The target is a DUF2294 domain-containing protein from Cyanophyceae.

Target sequence: MTEESPTRGQAERMLAQRIQALYKEQLGQRPERITCQFFDEKLAIVLEKIVTPVEQLLLETDRQALAQQLRLEIDEAIQHQLVALIQEIAGVSVKSALIKTELTHDYSGLIVLLSNVPYVRDPLTIPKVKKEKVSDRDNDE

Starting nanobody, numbered sequentially along its chain: QLQLVESGGGLVQAGGSMRLSCAASRNDGILFWGWHRQAPGKQRELVAKIVYGLTTYADSVKGRFTISRDNTKNTVYLQMNSLKVEDTAVYYCAALTEADGRTYWGQGTQVTVSS

Co-folded model of the target and the binder:
């Protein structure tokens, strides 16, 4: 038997951890929370608390247009790296990715169309023959 | 007024390497840097840009050129390796500043790649 692919939940957590590291490395700070969810041949990602100190200063000094311009450059550049990371974790190609950041409410969202269903296991199709001593909560989340 | 001064251009043989530098006259809170070029008979095109640690490159230079910055020197660099004749152009640095939200351009430096 070959090694099995990750569960959907494992892949989602792996992706969130890798995205945290990417933002820390590239922007100097991590989002406070990243939620990733695969469904069908799609992926949704929400990143909370992503506004940088420079962007915050621009917003506070009434220079919203400049803050938006800076965010567009950040999002354009990081989208390429996010797509590469998503393909690595999902085991399939990305057909299209949309990213939008809302500076006032301090979050970014991605909607990703995949070329196929991600290469992950669905834990609900795996028979449970063992007693419930094994915690499967990570697989149910 | 912010001034950008490029240096490092010149003549180089194909296959060679060259490093361009661009220094800003003041630390006006540069939000991001870019390198652009204009070849004879062509329009100015983006070569590379850097915002924070994020870099973006034109397809024609990926794998050969590297943009980097040194915030302590208020300077951006363009390392150009494996140069081709078609890289011959005037190279301009650009910076978007926090202070006034404007894009400033350097005077340009000529890079000539000979076969």
């Amino acid at each position: 038997m070959t090694e099995e692919s990750p569960t959907r939940g494992q892949a989602e957590r792996m992706l969130a951890q890798r995205i945290q590291a990417l933002y820390k490395e590239q922007l100097g700070q991590r989002p406070e929370r990243i939620t990733c969810q695969f469904f069908d041949e799609k992926l949704a990602i929400v990143l909370e608390k992503i506004v940088t100190p420079v962007e915050q200063l621009l917003l506070e000094t009434d220079r919203q247009a400049l803050a938006q311009q800076l965010r567009l450059e950040i999002d354009e550049a990081i989208q390429h790296q996010l797509v590469a990371l998503i393909q690595e974790i999902a085991g399939v190609s990305v057909k299209s990715a949309l990213i939008k950041t809302e500076l006032t409410h301090d979050y970014s969202g991605l909607i990703v169309l995949l070329s196929n269903v991600p290469y992950v296991r669905d834990p609900l199709t795996i028979p449970k023959v063992k007693k419930e001593k094994v915690s499967d909560r990570d697989n149910d989340e | 007024q912010l001034q950008l001064v490029e240096s490092g251009g010149g003549l180089v043989q194909a296959g060679g390497s060259m490093r361009l530098s661009c220094a800003a006259s003041r630390n006006d809170g540069i939000l991001f840097w870019g390198w652009h070029r204009q070849a004879p008979g062509k329009q100015r095109e983006l070569v590379a840009k850097i915002v924070y640690g994020l870099t973006t490159y034109a397809d024609s230079v990926k794998g050969r050129f590297t943009i980097s910055r040194d915030n302590t020197k208020n300077t951006v660099y363009l390392q150009m390796n494996s140069l081709k004749v078609e890289d011959t152009a005037v190279y301009y640095c650009a910076a978007l500043t926090e202070a006034d939200g404007r894009t400033y351009w350097g005077q340009g430096t000529q890079v000539t790649v000979s076969s």

All structures and binding changes described here are computational predictions, not experimental observations.

## Step 1: Tyr52Asp

In the starting design, binder Tyr52 in CDR2 rests against target Leu27, Thr52 and Ile74 and hydrogen-bonds to that threonine. The predicted interface after Tyr52Asp is far less stable. The variant has no reliable bound position, probably because a short, charged side chain is a poor substitute for a ring among nonpolar neighbours. The starting design remains the running best.

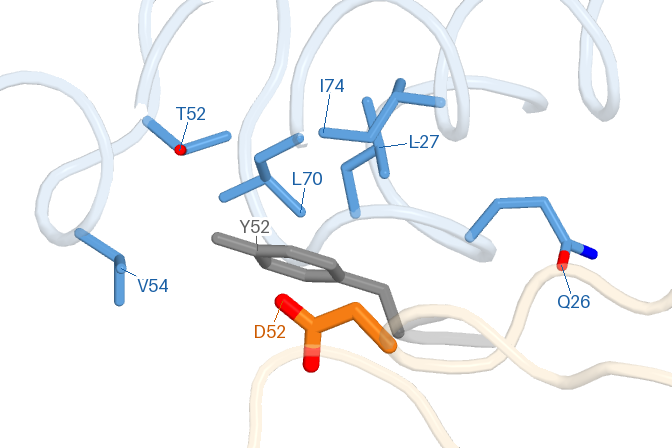
Tyr52Asp overlaid on the earlier pose, with the old side chain gray, the new one orange and target residues, including Leu27, Thr52 and Ile74, blue. Throughout, dashed lines are the polar contacts of just the one model drawn; the text goes by what most predictions agree on, which may be fewer bonds.

## Step 2: Leu31Trp

Binder Leu31 in CDR1 meets Leu66 and Leu70 on a target helix. When it comes to Leu31Trp, modelled binding gets much worse. No dependable complex emerges. A likely explanation is that the indole is too bulky for a space that leucine already fills, and Leu31 is retained.

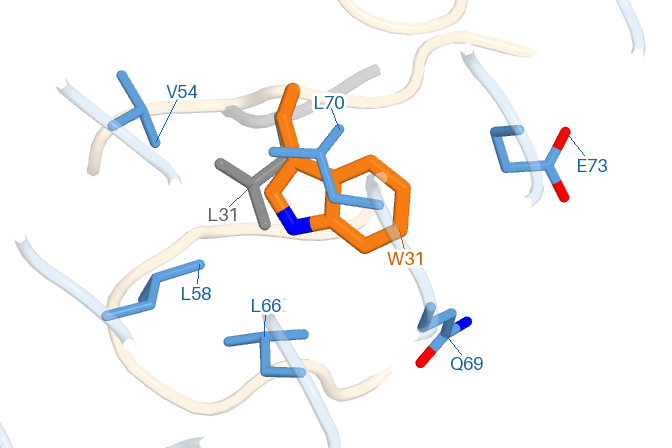
Leu31Trp overlaid on the earlier pose, near target Leu58, Leu66 and Leu70.

## Step 3: Leu96Asn

Binder Leu96 in CDR3 lies against target Leu66 and Gln69. Leu96Asn against the running best is roughly a tie in predicted binding. Asn96 only grazes Gln69; elsewhere, binder Phe32 gains contact with Gln69, while binder Glu98 loses its salt bridge to target Arg63. The leucine thus seems dispensable, but the change is not kept.

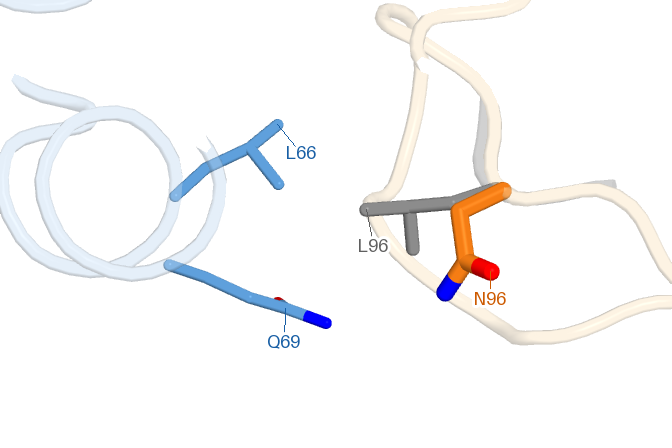
Leu96Asn beside target Leu66 and Gln69.

## Step 4: Tyr52Phe

This change removes the hydroxyl that links binder Tyr52 to target Thr52, leaving the ring that meets Leu27 and Ile74. Tyr52Phe appears to have essentially no effect on computed binding. Phenylalanine keeps both hydrophobic partners and loses the threonine, which suggests that the ring matters more than the hydrogen bond. The running best keeps tyrosine.

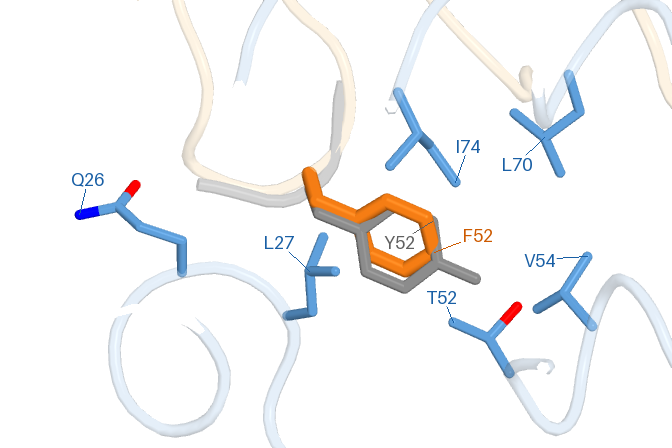
Tyr52Phe among target Leu27, Thr52 and Ile74.

## Step 5: Leu54Met

Binder Leu54 in CDR2 nestles among target Gln26, Ile74, Ala77 and Ile78. If Leu54Met is engineered into this binder, the target is expected to find it a looser partner. The variant cannot be placed with confidence. Perhaps compact, branched leucine fits this site better than a longer, more flexible chain, and leucine stays.

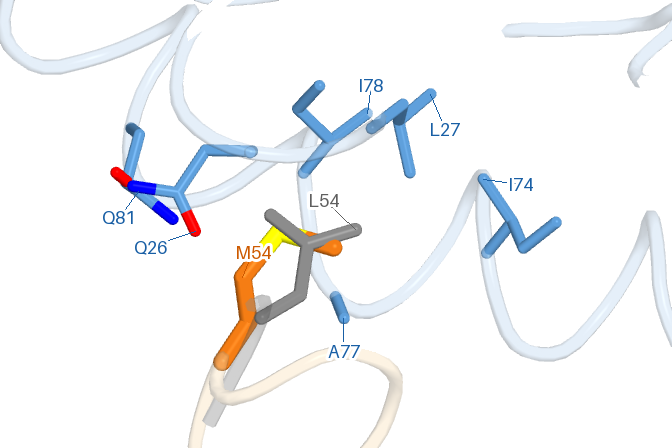
Leu54Met with target Gln26, Ile74, Ala77 and Ile78.

## Step 6: Phe32Tyr and Tyr52Trp

Binder Phe32 in CDR1 leans on target Glu73, and binder Tyr52 on target Leu27, Thr52 and Ile74. As a result of Phe32Tyr and Tyr52Trp, a great deal of predicted affinity is lost. The bound arrangement becomes uncertain, and the pair is dropped. Tryptophan may crowd its site, although this step cannot separate the two changes.

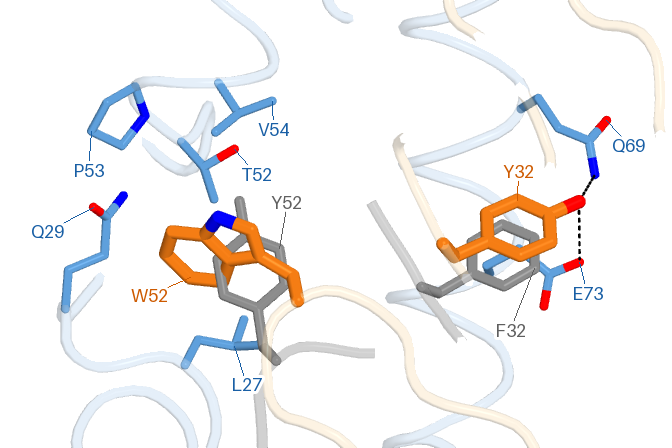
Phe32Tyr and Tyr52Trp with target Leu27, Thr52, Gln69 and Glu73.

## Step 7: Glu98Met

Binder Glu98 in CDR3 holds Arg63, in a target loop, through a salt bridge and a backbone hydrogen bond. The modelled interface after Glu98Met is far more stable. Methionine gives up the salt bridge, preserves the backbone bond and reaches target Leu57 and Leu58. Covering these leucines plausibly yields more than an ion pair that competes with water. This variant becomes the running best.

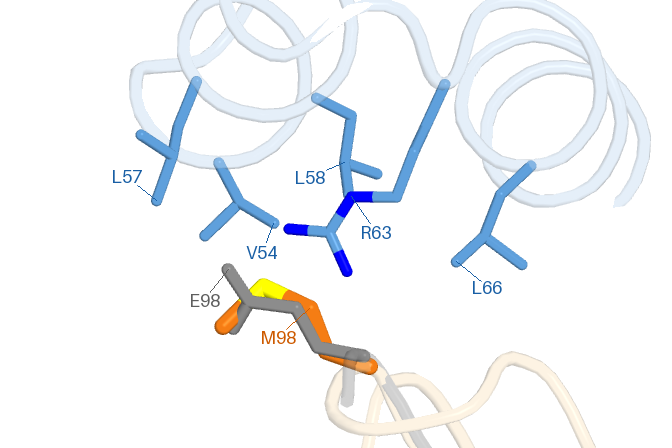
Glu98Met beside target Leu57, Leu58 and Arg63.

## Step 8: Gly53Lys

Binder Gly53 in CDR2 shares a hydrogen bond with target Gln26, backbone to backbone. With Gly53Lys, predicted binding gets better. Lysine retains that bond, lies along Gln26 and forms a salt bridge with target Glu25. The gain probably comes from adding side-chain contacts where glycine offers none. Lys53 joins Met98 in the running best.

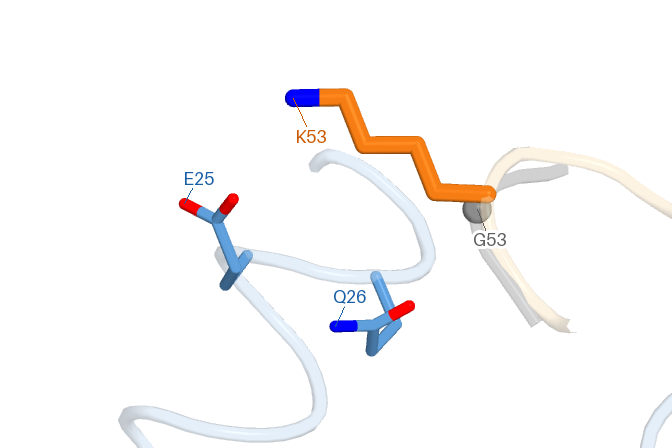
Gly53Lys beside target Glu25 and Gln26.

## Step 9: Leu96Met and Met98Phe

Binder Leu96 contacts target Leu66 and Gln69, while binder Met98 covers Leu57 and Leu58 and bonds through its backbone to Arg63. When Leu96Met with Met98Phe is set against the running best, the predicted advantage goes to the running best. Both new residues keep the same partners, so the contacts do not explain the loss. Neither change is adopted.

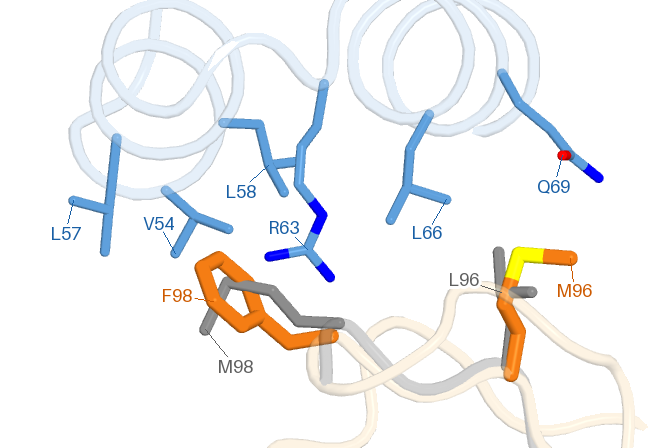
Leu96Met and Met98Phe with target Leu57, Leu58, Leu66 and Gln69.

## Step 10: Thr97Ile and Met98Glu

Binder Thr97 only brushes target Leu66, whereas neighbouring Met98 sits on target Leu57 and Leu58. Together, Thr97Ile and Met98Glu appear to impair computed binding. Ile97 finds no lasting contact, and Glu98 keeps only the backbone bond to target Arg63. Uncovering the leucines is the likely cost, consistent with step 7, though isoleucine may contribute. Both changes are discarded.

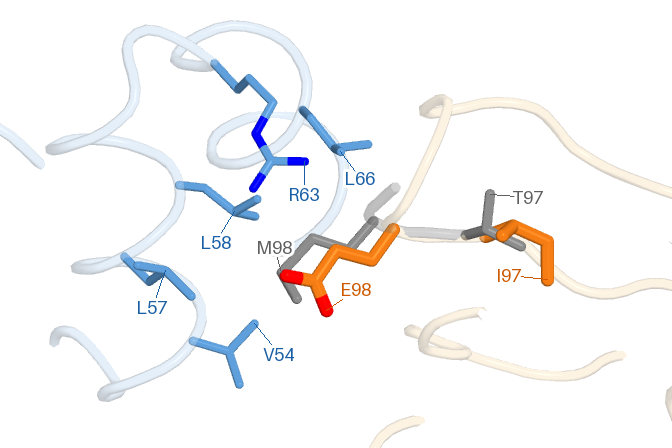
Thr97Ile and Met98Glu with target Leu57, Leu58, Arg63 and Leu66.

## Step 11: Lys49Asn and Met98Trp

Binder Lys49 in CDR2 forms salt bridges with target Glu73 and Glu76, and binder Met98 covers Leu57 and Leu58. If Lys49Asn and Met98Trp are introduced, the target is expected to find a much looser partner.

Asn49 scarcely reaches Glu73, and binder Val51 loses its own contact with that residue, while Trp98 keeps methionine's partners. The missing salt bridges are a plausible cause, but the bulk of tryptophan cannot be excluded. The running best stands.

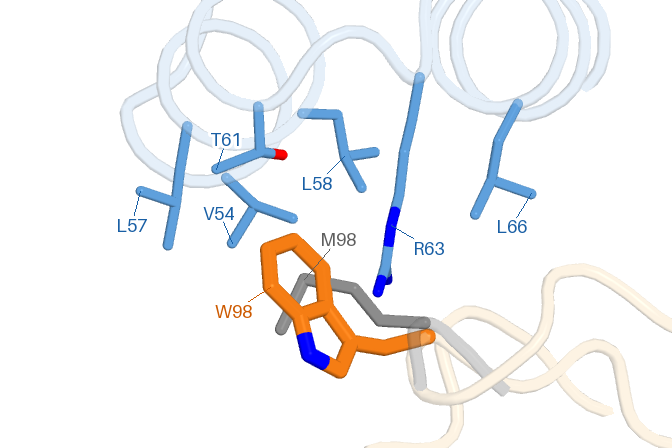
Met98Trp near target Leu57, Leu58, Thr61 and Arg63.

## Step 12: Val51Met and Thr56Leu

In CDR2, binder Val51 fits against target Glu73 and Ile74, and binder Thr56 skims Ala77. As a result of Val51Met and Thr56Leu, predicted affinity falls sharply. Met51 keeps valine's partners and Leu56 now meets target Glu76 and His80, so the contacts leave the loss unexplained. Touching more of the target need not mean fitting it better, and the pair is set aside.

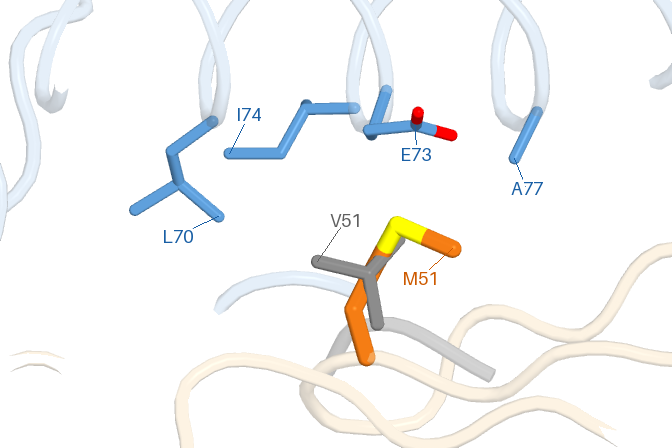
Val51Met with target Leu70, Glu73, Ile74 and Ala77.

## Step 13: Tyr52Asn

A small, neutral amide replaces the ring of binder Tyr52, which spans target Leu27, Thr52 and Ile74. The computed interface after Tyr52Asn is less stable. Asparagine holds only Leu27, and binder Lys53 loses both its salt bridge to target Glu25 and its backbone bond to Gln26. The ring may therefore help position its neighbour as well as cover nonpolar surface. Tyrosine stays.

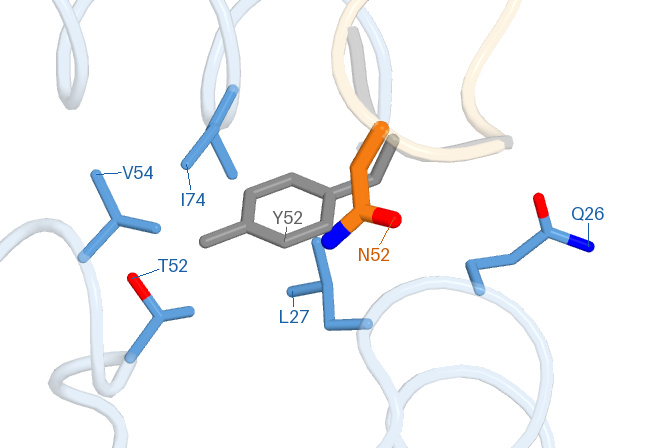
Tyr52Asn with target Gln26, Leu27, Thr52 and Ile74.

## Step 14: Phe32Tyr

This change adds a hydroxyl to binder Phe32, which rests on target Glu73. When it comes to Phe32Tyr alone, predicted binding stays about where it was. Tyrosine makes the same contact, and the change is not carried forward. Its neutrality points to Tyr52Trp as the likelier problem in step 6, although the surrounding design now differs.

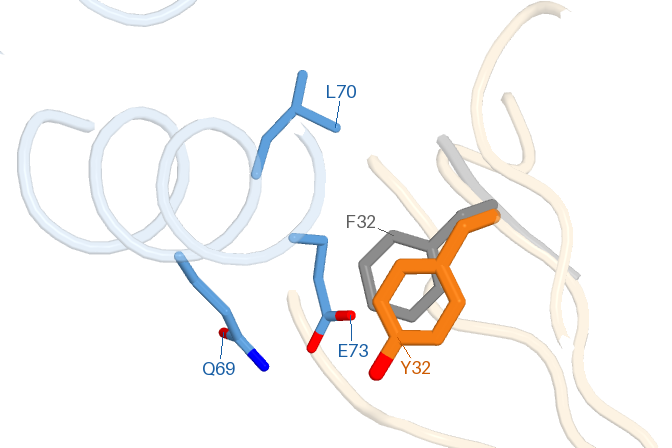
Phe32Tyr beside target Gln69, Leu70 and Glu73.

## Step 15: Leu96Lys and Thr97Val

Binder Leu96 lies on target Leu66 and Gln69, with binder Thr97 at the fringe of Leu66. When Leu96Lys with Thr97Val is compared with the running best, the predicted advantage goes to the variant.

Lys96 still contacts Leu66 and now hydrogen-bonds to Gln69, Val97 remains peripheral, and binder Phe32 gains contact with target Gln69 and Leu70. Lysine's hydrocarbon stem and polar tip may suit this mixed surface, but neither change can be credited alone. Both enter the running best.

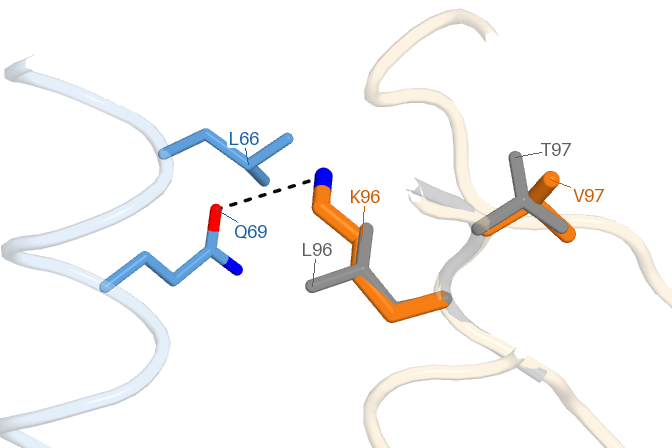
Leu96Lys and Thr97Val beside target Leu66 and Gln69.

## Step 16: Tyr52Trp and Gly101Ile

Binder Tyr52 occupies the site formed by target Leu27, Thr52 and Ile74, while binder Gly101 in CDR3 hardly meets Leu66. With Tyr52Trp and Gly101Ile built in, the binder is predicted to be a far looser partner. No trustworthy pose results, and neither change is kept. The parallel with step 6 suggests that tryptophan is too large here, though replacing glycine could also distort CDR3.

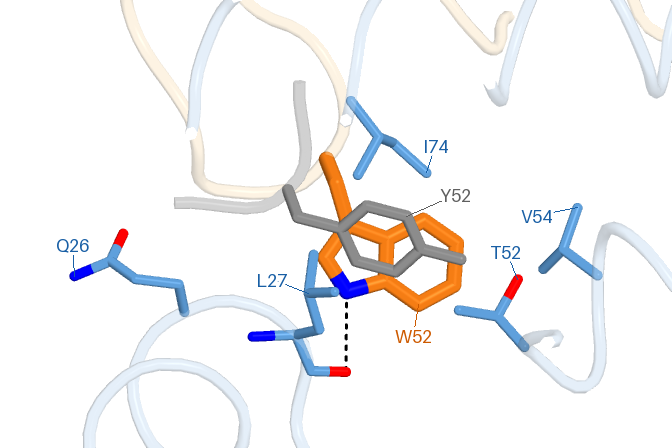
Tyr52Trp among target Leu27, Thr52 and Ile74.

## Step 17: Lys53Asp

Binder Lys53 pairs with target Glu25 and holds Gln26 through both packing and a backbone hydrogen bond. As a result of Lys53Asp, modelled affinity is lost. Aspartate makes only glancing contact with either residue, although binder Lys96 gains packing against target Gln69. A short acidic chain probably repels Glu25 and offers Gln26 little surface. Lysine is retained.

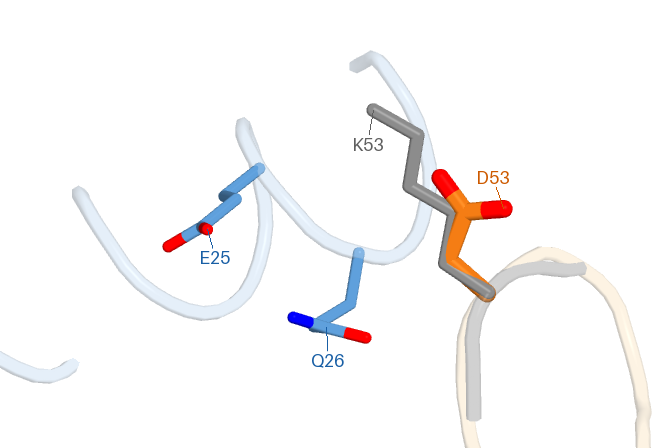
Lys53Asp beside target Glu25 and Gln26.

## Step 18: Tyr52Ile

A branched aliphatic chain replaces binder Tyr52 at its contact with target Leu27, Thr52 and Ile74. The predicted interface after Tyr52Ile is less stable. Isoleucine still meets Leu27 and Ile74 but not the threonine, and binder Phe32 loses target Gln69 and Leu70. Since phenylalanine gives up the threonine without evident cost, a flat ring seems to matter beyond hydrophobicity alone. The change is dropped.

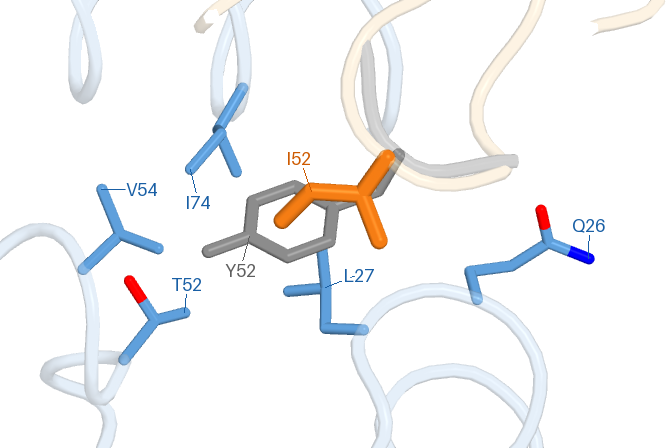
Tyr52Ile among target Leu27, Thr52 and Ile74.

## The resulting design

The best design overall carries Gly53Lys, Leu96Lys, Thr97Val and Glu98Met, and is predicted to bind far better than the starting nanobody, with a confidently modelled interface.

Final sequence: QLQLVESGGGLVQAGGSMRLSCAASRNDGILFWGWHRQAPGKQRELVAKIVYKLTTYADSVKGRFTISRDNTKNTVYLQMNSLKVEDTAVYYCAAKVMADGRTYWGQGTQVTVSS

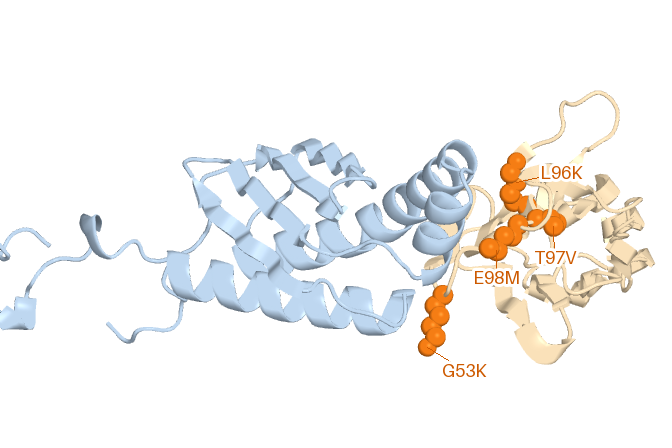
The whole final complex, with the target pale blue, the binder pale orange and the side chains that differ from the start as orange spheres.

## What this target wants from a binder

The predictions favor well-fitted nonpolar side chains over the target's hydrophobic surface. Methionine at binder position 98, on target Leu57 and Leu58, gives the largest computed gain. Binder position 52 prefers tyrosine or phenylalanine against target Leu27 and Ile74, while leucines suit binder positions 31 and 54. Binder Phe32 and Val51 complete the packing.

They also favor lysines opposite acidic and polar groups: binder Lys53 at target Glu25, binder Lys49 at Glu73 and Glu76, and binder Lys96, alongside Val97, at Gln69. The evidence for Lys49 and Lys96 comes only from paired changes.

On the binder, the predictions argue against acidic residues at 52, 53 and 98, loss of the ring at 52, tryptophan at 31 and methionine at 54. Tryptophan at 52, aromatic residues at 98 and larger side chains at 51, 56 and 101 are also suspect, though tried only in pairs. The favored binder covers the target's leucines and isoleucines without excess bulk and meets its glutamates with positive charge.